Mutating a helical minibinder against a TonB C-terminal domain

The site is a chemically mixed one: stretches of strand with exposed backbone, a few charged side chains, and a loop rich in proline and phenylalanine. A helical binder has most of its own backbone hydrogen bonds tied up, so its side chains must cover the greasy patches and also replace the water they displace from polar groups.

The target is a TonB C-terminal domain-containing protein from a Gemmatimonadales bacterium: MGPGSGRGAGEGGAIRPPELRDLAFPFDNPPKELRGASLDVTFWVRMDGRVERYRVQPQITDRGYARKFDEVIRAFRFTPARAPDGSRIAGTTTVTFTLPGKRSS

The starting binder has 83 residues in three helices: LSFYERLRKRFEKYAGLLSPKVRRKFEREFRRYGRKYLEAKERVRRSGRPSEAEEREYRRARQQFQQMFFNFLYEVQEVRDSQ

A model of the two together, with the target as the first chain:
Amino acid sequence: MGPGSGRGAGEGGAIRPPELRDLAFPFDNPPKELRGASLDVTFWVRMDGRVERYRVQPQITDRGYARKFDEVIRAFRFTPARAPDGSRIAGTTTVTFTLPGKRSS
Amino acid sequence: LSFYERLRKRFEKYAGLLSPKVRRKFEREFRRYGRKYLEAKERVRRSGRPSEAEEREYRRARQQFQQMFFNFLYEVQEVRDSQ
Repeated sequence: MGPGSGRGAGEGGAIRPPELRDLAFPFDNPPKELRGASLDVTFWVRMDGRVERYRVQPQITDRGYARKFDEVIRAFRFTPARAPDGSRIAGTTTVTFTLPGKRSS
Repeated sequence: LSFYERLRKRFEKYAGLLSPKVRRKFEREFRRYGRKYLEAKERVRRSGRPSEAEEREYRRARQQFQQMFFNFLYEVQEVRDSQ
């Protein structure tokens, strides 16, 4: 199901994707290779709004940063996806995060 | 609490850590992106059957508001880390 494209009250037939409900504090300062990068994070969101798993592109190769990133990402909470009848279901959504760039002096 | 209200409360909690110039910048951005988000959300809510254009604008406005708020939190974190 495409994100958001059939989303509408009363129409049915389209799954409404999860939406971010609250934000954890942001990730630590990124390593140099990721400064200014846009990360596309795909979340698999449980019926209770918690993150089941995720995939990030581009991949984070710095192991220390990846560990801290994982902690932050798993603290995110979402509204659950909704079936056409309005019931809560597991679902996916992709959120783009642009990391801070290099600071000018 | 709604998404907007959660972000507003966090903004109020942390904005005082920023220099006056930076704080005023984010105050303007919060108002701008927050209003755009709320207007887009209201159009979707009122429509009952929102158009694809209205849904796209809602998603775009929400992402822009989210990104503005992440930028704000990074500035707060920078100040806290420098202390």

All structures and effects here come from a prediction model and may not reflect real binding. Each variant is compared with the parent, meaning the best design so far. Mutations are always in the binder.

Variant 1 combines P50A in a loop with R59A, R62E and Y74I in helix 3. P50 and R59 have no lasting contact, R62 rests on target E19, and Y74 lies against target P26, F27 and P100, hydrogen bonding to the F27 backbone. The variant is predicted to lose much of its affinity. The model cannot place it reliably. Isoleucine lacks tyrosine's ring and hydroxyl, and E62 could repel target E19, but the causes cannot be separated.

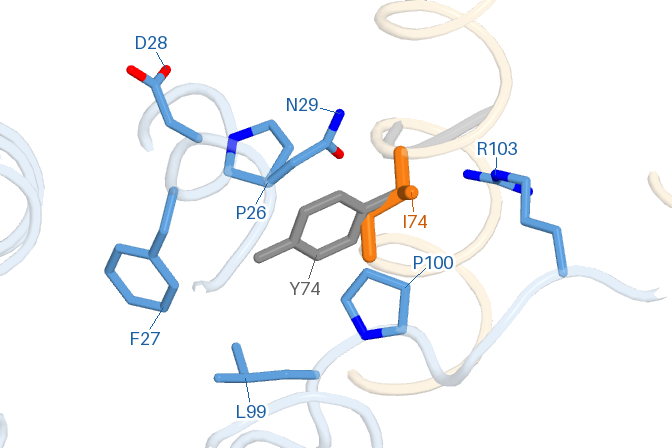
Y74I overlaid on the parent's pose near target P26, F27 and P100, with the old side chain gray, the new one orange and target residues blue. Dashes in these pictures mark polar contacts in a single prediction; the discussion ignores those that don't recur across predictions.

Variant 2 carries P50Y, away from the interface, and L73S, at a helix 3 leucine touching target F25 and P26. With these mutations, predicted binding goes down. Y50 only grazes target A9, G10 and E11, while S73 makes no lasting contact. Stripping nonpolar cover from the target loop is the likelier cause.

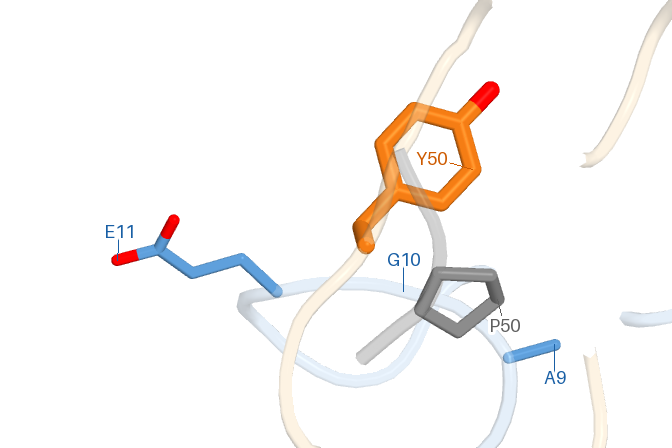
P50Y near target A9, G10 and E11, with the parent overlaid on the new pose.

Variant 3 brings V44I in helix 2, P50V in the loop, and E55Y and R59Y in helix 3, none at a residue that steadily touches the target. The predicted call is reduced binding. Y55 reaches target R16, and Y59 reaches target P17 and E19. These added contacts do not explain the loss.

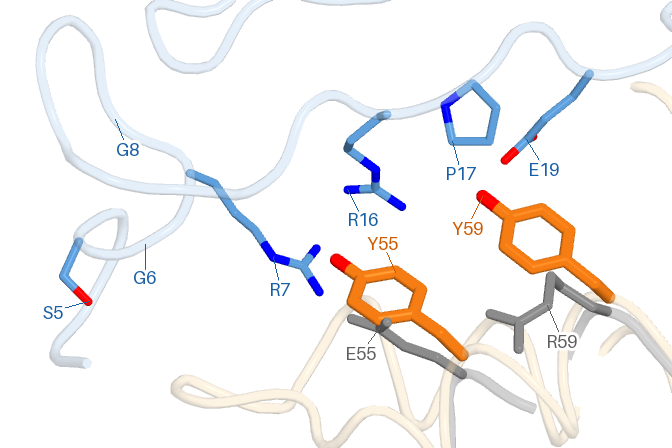
R59Y and E55Y near target R16, P17 and E19.

Variant 4 has F3L and R10V in helix 1, with F70L and Y74G in helix 3. F3 covers target L20, R21 and L23, and R10 hydrogen bonds to the L23 backbone. F70 sits among target L23, P26, F76 and F97, with Y74 on the loop nearby. The computed verdict is greatly reduced binding. No dependable pose emerges, plausibly because so much aromatic surface and hydrogen bonding disappear together.

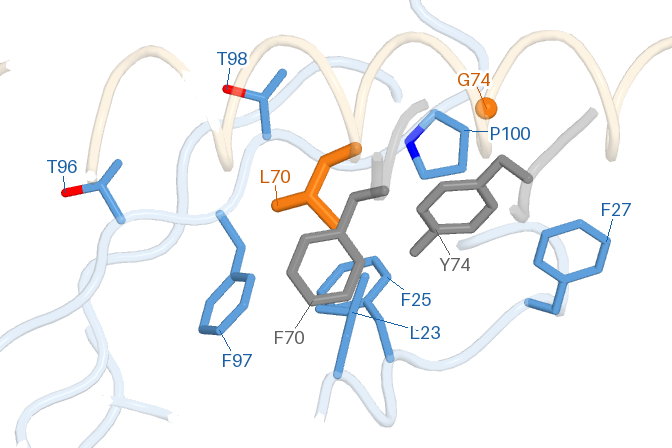
F70L and Y74G with target L23, F25, F27, F97 and P100.

Variant 5 pairs F69Y and Q77W in helix 3. F69 touches target L23, and Q77 skims the target loop from F25 to N29. Set against the parent, this is a much weaker binder in the model. Y69 keeps L23 and W77 meets P26, but binder R10 loses its backbone hydrogen bond, Y14 leaves target F25, and F70 leaves target P26. The added bulk may disturb how the helices settle.

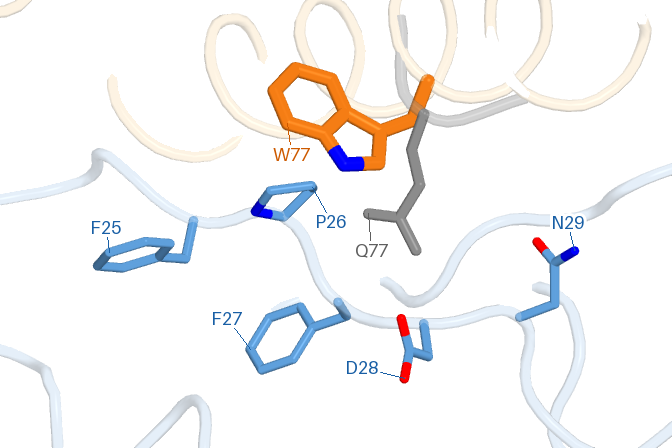
Q77W beside the target loop from F25 to N29.

Variant 6 is F3L alone, replacing the ring over target L20, R21 and L23. It is classed as lowering predicted affinity. L3 retains only R21, and binder F70 loses target F76. In this parent, the smaller side chain seems to leave useful surface uncovered.

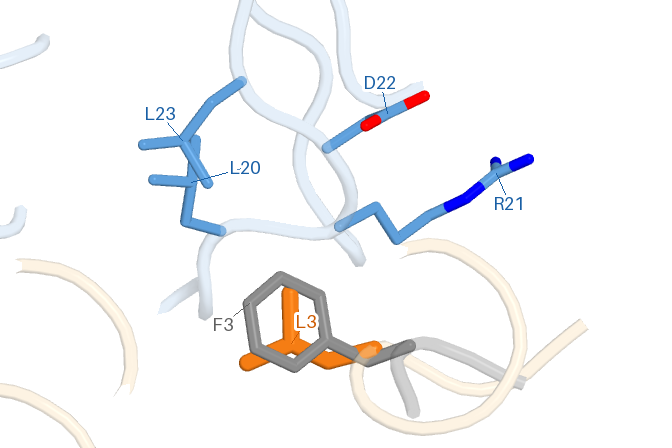
F3L beside target L20, R21, D22 and L23.

Variant 7 joins F3I, at that same ring, to Y74W, at the tyrosine bonded to the target F27 backbone. The variant is expected to lose affinity. I3 touches only target R21. W74 spreads across target P26, D28, N29, P30 and P100 but makes no backbone hydrogen bond. Either mutation could be responsible, and the broader ring does not rescue the pair.

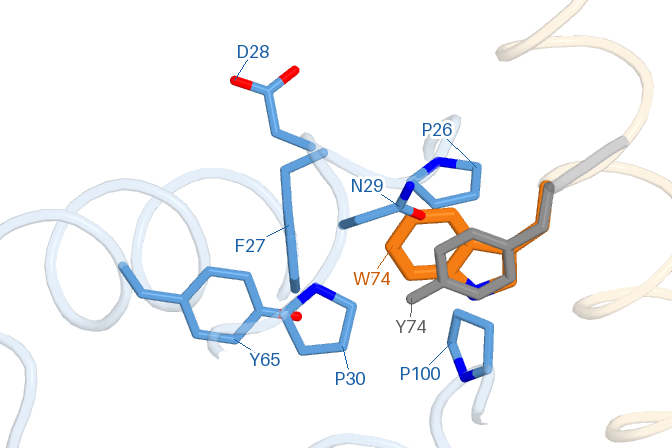
Y74W among target P26, D28, N29, P30 and P100.

Variant 8 makes Q67M and Q77F in helix 3. Q67 lies against target T98 and hydrogen bonds to its backbone, while Q77 brushes the loop. With both mutations, modelled binding falls steeply. The binder's placement becomes uncertain. Nonpolar replacements for these amides may leave target backbone groups without partners.

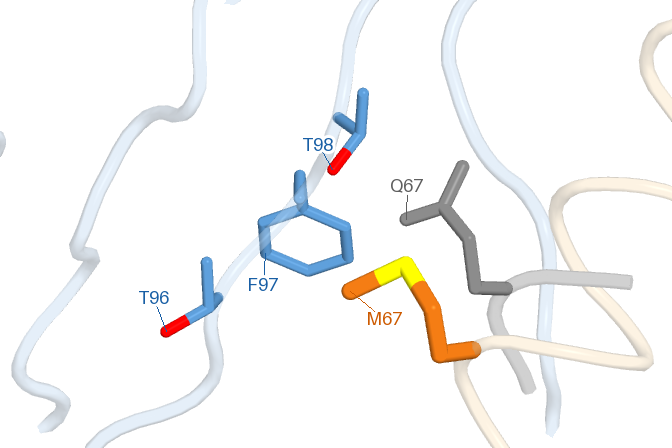
Q67M beside target T96, F97 and T98.

Variant 9 carries R10K and Q66I. R10 bonds to the target L23 backbone, and Q66, in helix 3, only grazes target L20 and V95. The predicted call is enhanced binding. K10 keeps the hydrogen bond and adds a salt bridge to target D22, while I66 settles against L23. Binder Q63 gains a hydrogen bond to the target T96 backbone, and F70 trades target F76 for L99. Charge pairing and nonpolar burial may both help. This becomes the parent.

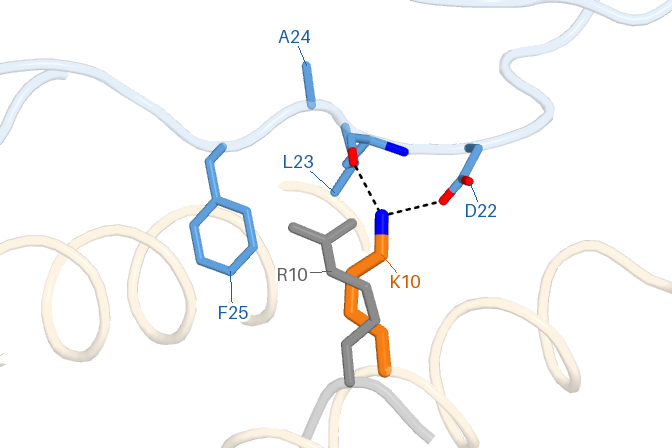
R10K near target D22, L23, A24 and F25.

Variant 10 combines F3Y, R6K, N71A and Y74W. In this parent F3 covers target L20, R21 and D22, and R6 lies against R21 and D22, close to R21's like charge. N71 grazes target T98, and Y74 touches target P26 and P100. The modelled verdict is sharply reduced binding. With no trustworthy pose, there are no contacts to assign the blame.

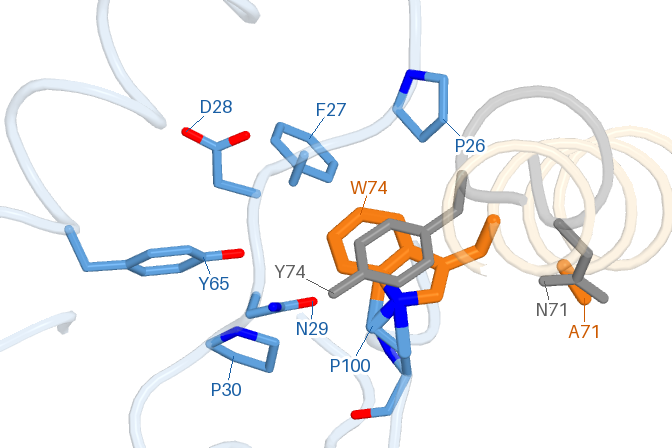
Y74W and N71A near target P26, F27, P30 and P100.

Variant 11 pairs F3Y, over target L20 to D22, with E75K, at a helix 3 residue that is off the interface. Against the parent, it is predicted to be a far weaker binder. Y3 keeps L20 and R21, and K75 stays out of contact. The new hydroxyl or the charge reversal could be costly, but such small contact changes do not account for the drop.

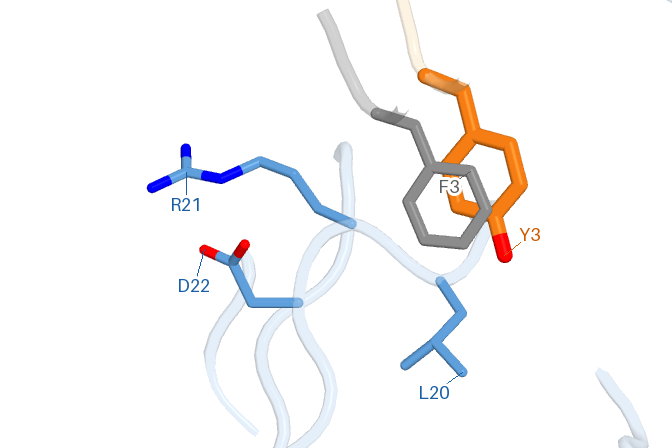
F3Y beside target L20, R21 and D22.

Variant 12 has F3L, R6N, E55R and R62Q. F3 and R6 share the target strand around R21, E55 makes no lasting contact, and R62 rests on target E19. The set is classed as raising predicted affinity. N6 hydrogen bonds to the target R21 backbone and touches D22, while L3 covers L20 and R21. R55 stays clear, Q62 grazes E19 and L20, and binder K10 loses its backbone bond. Exchanging repulsion for a hydrogen bond is a plausible source of the gain, though untested alone. F3L hurt by itself, so it may depend on its neighbors or simply be outweighed. All four mutations carry forward.

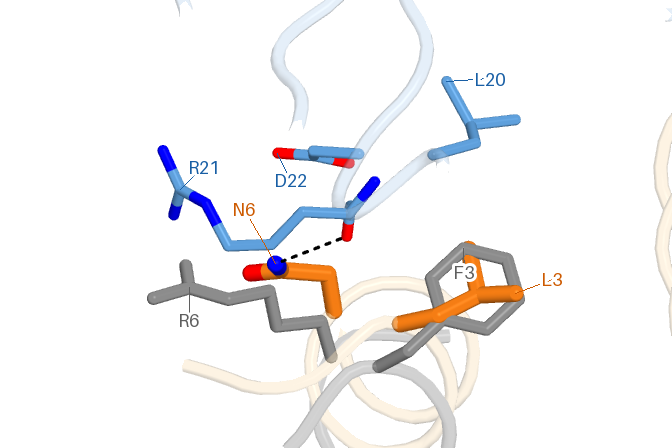
F3L and R6N along target L20, R21 and D22.

Variant 13 is V79A, late in helix 3, where the valine has no lasting target contact. The variant is predicted to gain affinity. A79 makes no contact either. Binder L73 gains target L23, and Y74 gains target F27 and a hydrogen bond to the D28 backbone. Meanwhile L3 leaves target L20, and L7 and F69 leave target L23. Alanine favors helices more than valine does and may let this one seat differently, an indirect effect. This is the new parent.

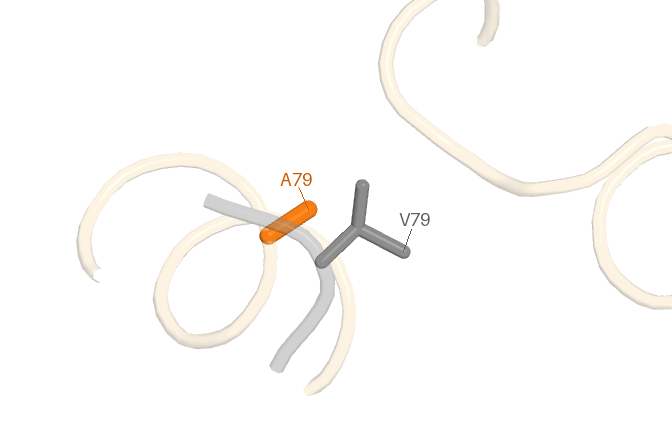
V79A, with no target residue close enough to draw.

Variant 14 is Q67S, shortening the residue that lies against target T98 and bonds to its backbone. With this mutation, expected binding goes down a long way. S67 keeps the bond but not the packing, and the pose shifts. Helix 1 gains contacts, but F70 loses target L99, L73 loses target L23, and Q77 loses the bond it makes in the parent to the target F27 backbone. Glutamine's reach probably matters as well as its polarity.

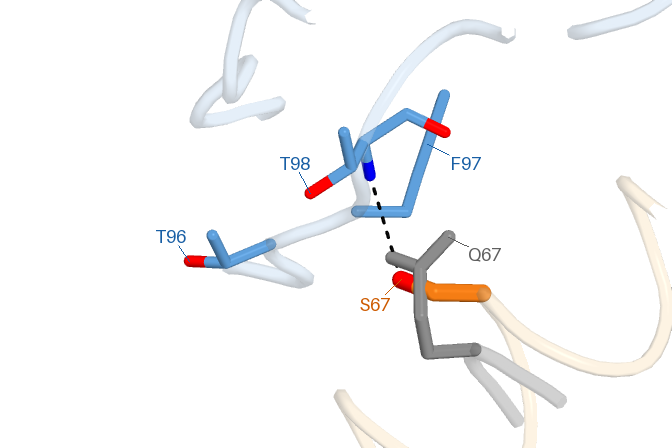
Q67S beside target T96, F97 and T98.

Variant 15 brings N71F and Y74V. N71 skims target T98, while Y74 touches target F27 and P100 and bonds to the D28 backbone. The predicted call is much reduced binding. Both new residues touch P100, but position 74 loses F27 and its hydrogen bond, and Q77 loses its backbone bond too. A ring at 71 apparently cannot stand in for the tyrosine, and may itself interfere.

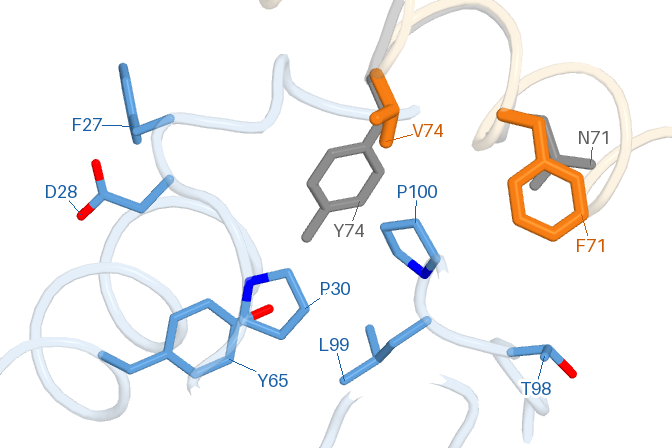
Y74V and N71F near target F27, D28, T98 and P100.

Variant 16 makes N6R and Y58K. N6 bonds to the target R21 backbone, and Y58, in helix 3, lies against target E19 and hydrogen bonds to it. The computed verdict is greatly weakened binding. R6 forms a salt bridge with target D22 and K58 with target E19, but R6 again crowds R21's positive charge, and Y74 loses its backbone bond. Exposed salt bridges may be poor payment for the lost hydrogen bonds and ring.

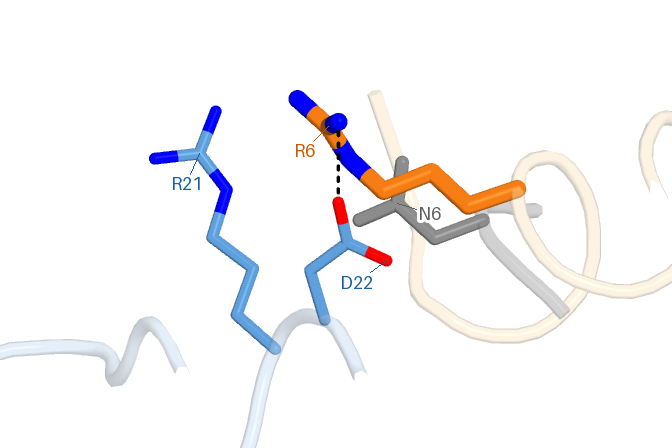
N6R beside target R21 and D22.

Variant 17 is Q77M, at a glutamine that now lies against target F25 and P26 and bonds to the F27 backbone. Compared with the parent, the modelled binder is far weaker. M77 touches the loop from F25 to D28 without that bond. Binder Y74 loses its own backbone bond, F70 leaves target L99, and L73 leaves target L23. Methionine is similar in size, so the amide is probably what counts.

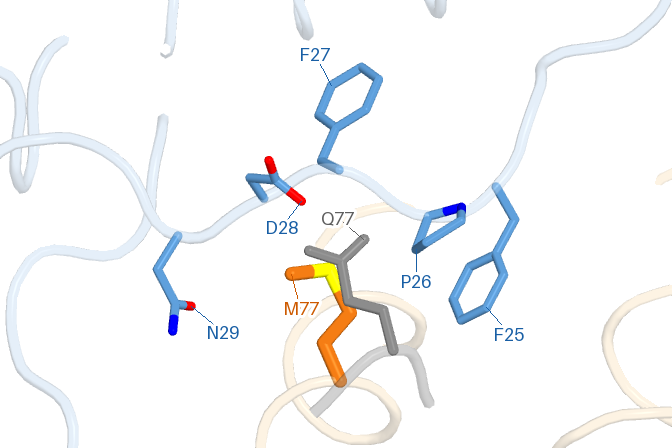
Q77M along target F25, P26, F27 and D28.

Variant 18 pairs Q67G, at the partner of target T98, with R80S, at a helix 3 arginine that grazes target F25. It is classed as strongly lowering predicted affinity. Neither new residue holds a contact, and the pose shifts, taking I66, F70 and L73 off target L20, L99 and L23 respectively. This fits the Q67S result, though glycine may also loosen the helix and R80S may contribute.

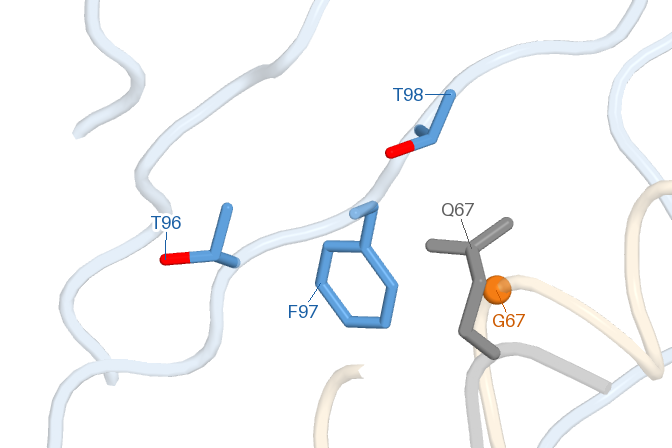
Q67G beside target T96, F97 and T98.

The best design is variant 13, carrying F3L, R6N, R10K, E55R, R62Q, Q66I and V79A. It has a confidently modelled interface and is predicted to bind far better than the start.

Its sequence is: LSLYENLRKKFEKYAGLLSPKVRRKFEREFRRYGRKYLEAKERVRRSGRPSEAERREYRRAQQQFIQMFFNFLYEVQEARDSQ

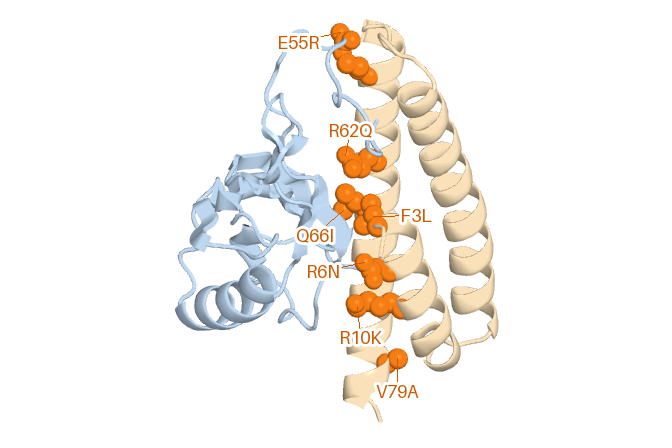
The final complex, with the target pale blue, the binder pale orange and side chains that differ from the start as orange spheres.

The predictions favor a nonpolar center flanked by side chains that hydrogen bond to the target's backbone. In the center, binder F70 meets target L23, F27, F97 and L99, L73 covers target L23 and F25, I66 meets target L20, and Y14 rests on target F25. Around them, the favored residues are glutamine at 67 for the target T98 backbone, glutamine at 77 for the F27 backbone, and tyrosine at 74 for P100 and the D28 backbone. The glutamines are supported by single mutations, whereas Y74 is only ever replaced alongside other changes.

Along the target's charged strand, the predictions favor neutral N6 at the R21 backbone, K10 paired with D22, and Y58 on E19, all on evidence from combined mutations. L3 is accommodated in this setting, and alanine is preferred to valine at 79, outside the interface. The things to avoid are shortening Q67, making position 77 nonpolar, and probably shrinking the central side chains or placing a positive charge beside target R21. Extra contacts or salt bridges bring no predicted gain in these variants when backbone hydrogen bonds and central packing are given up with them.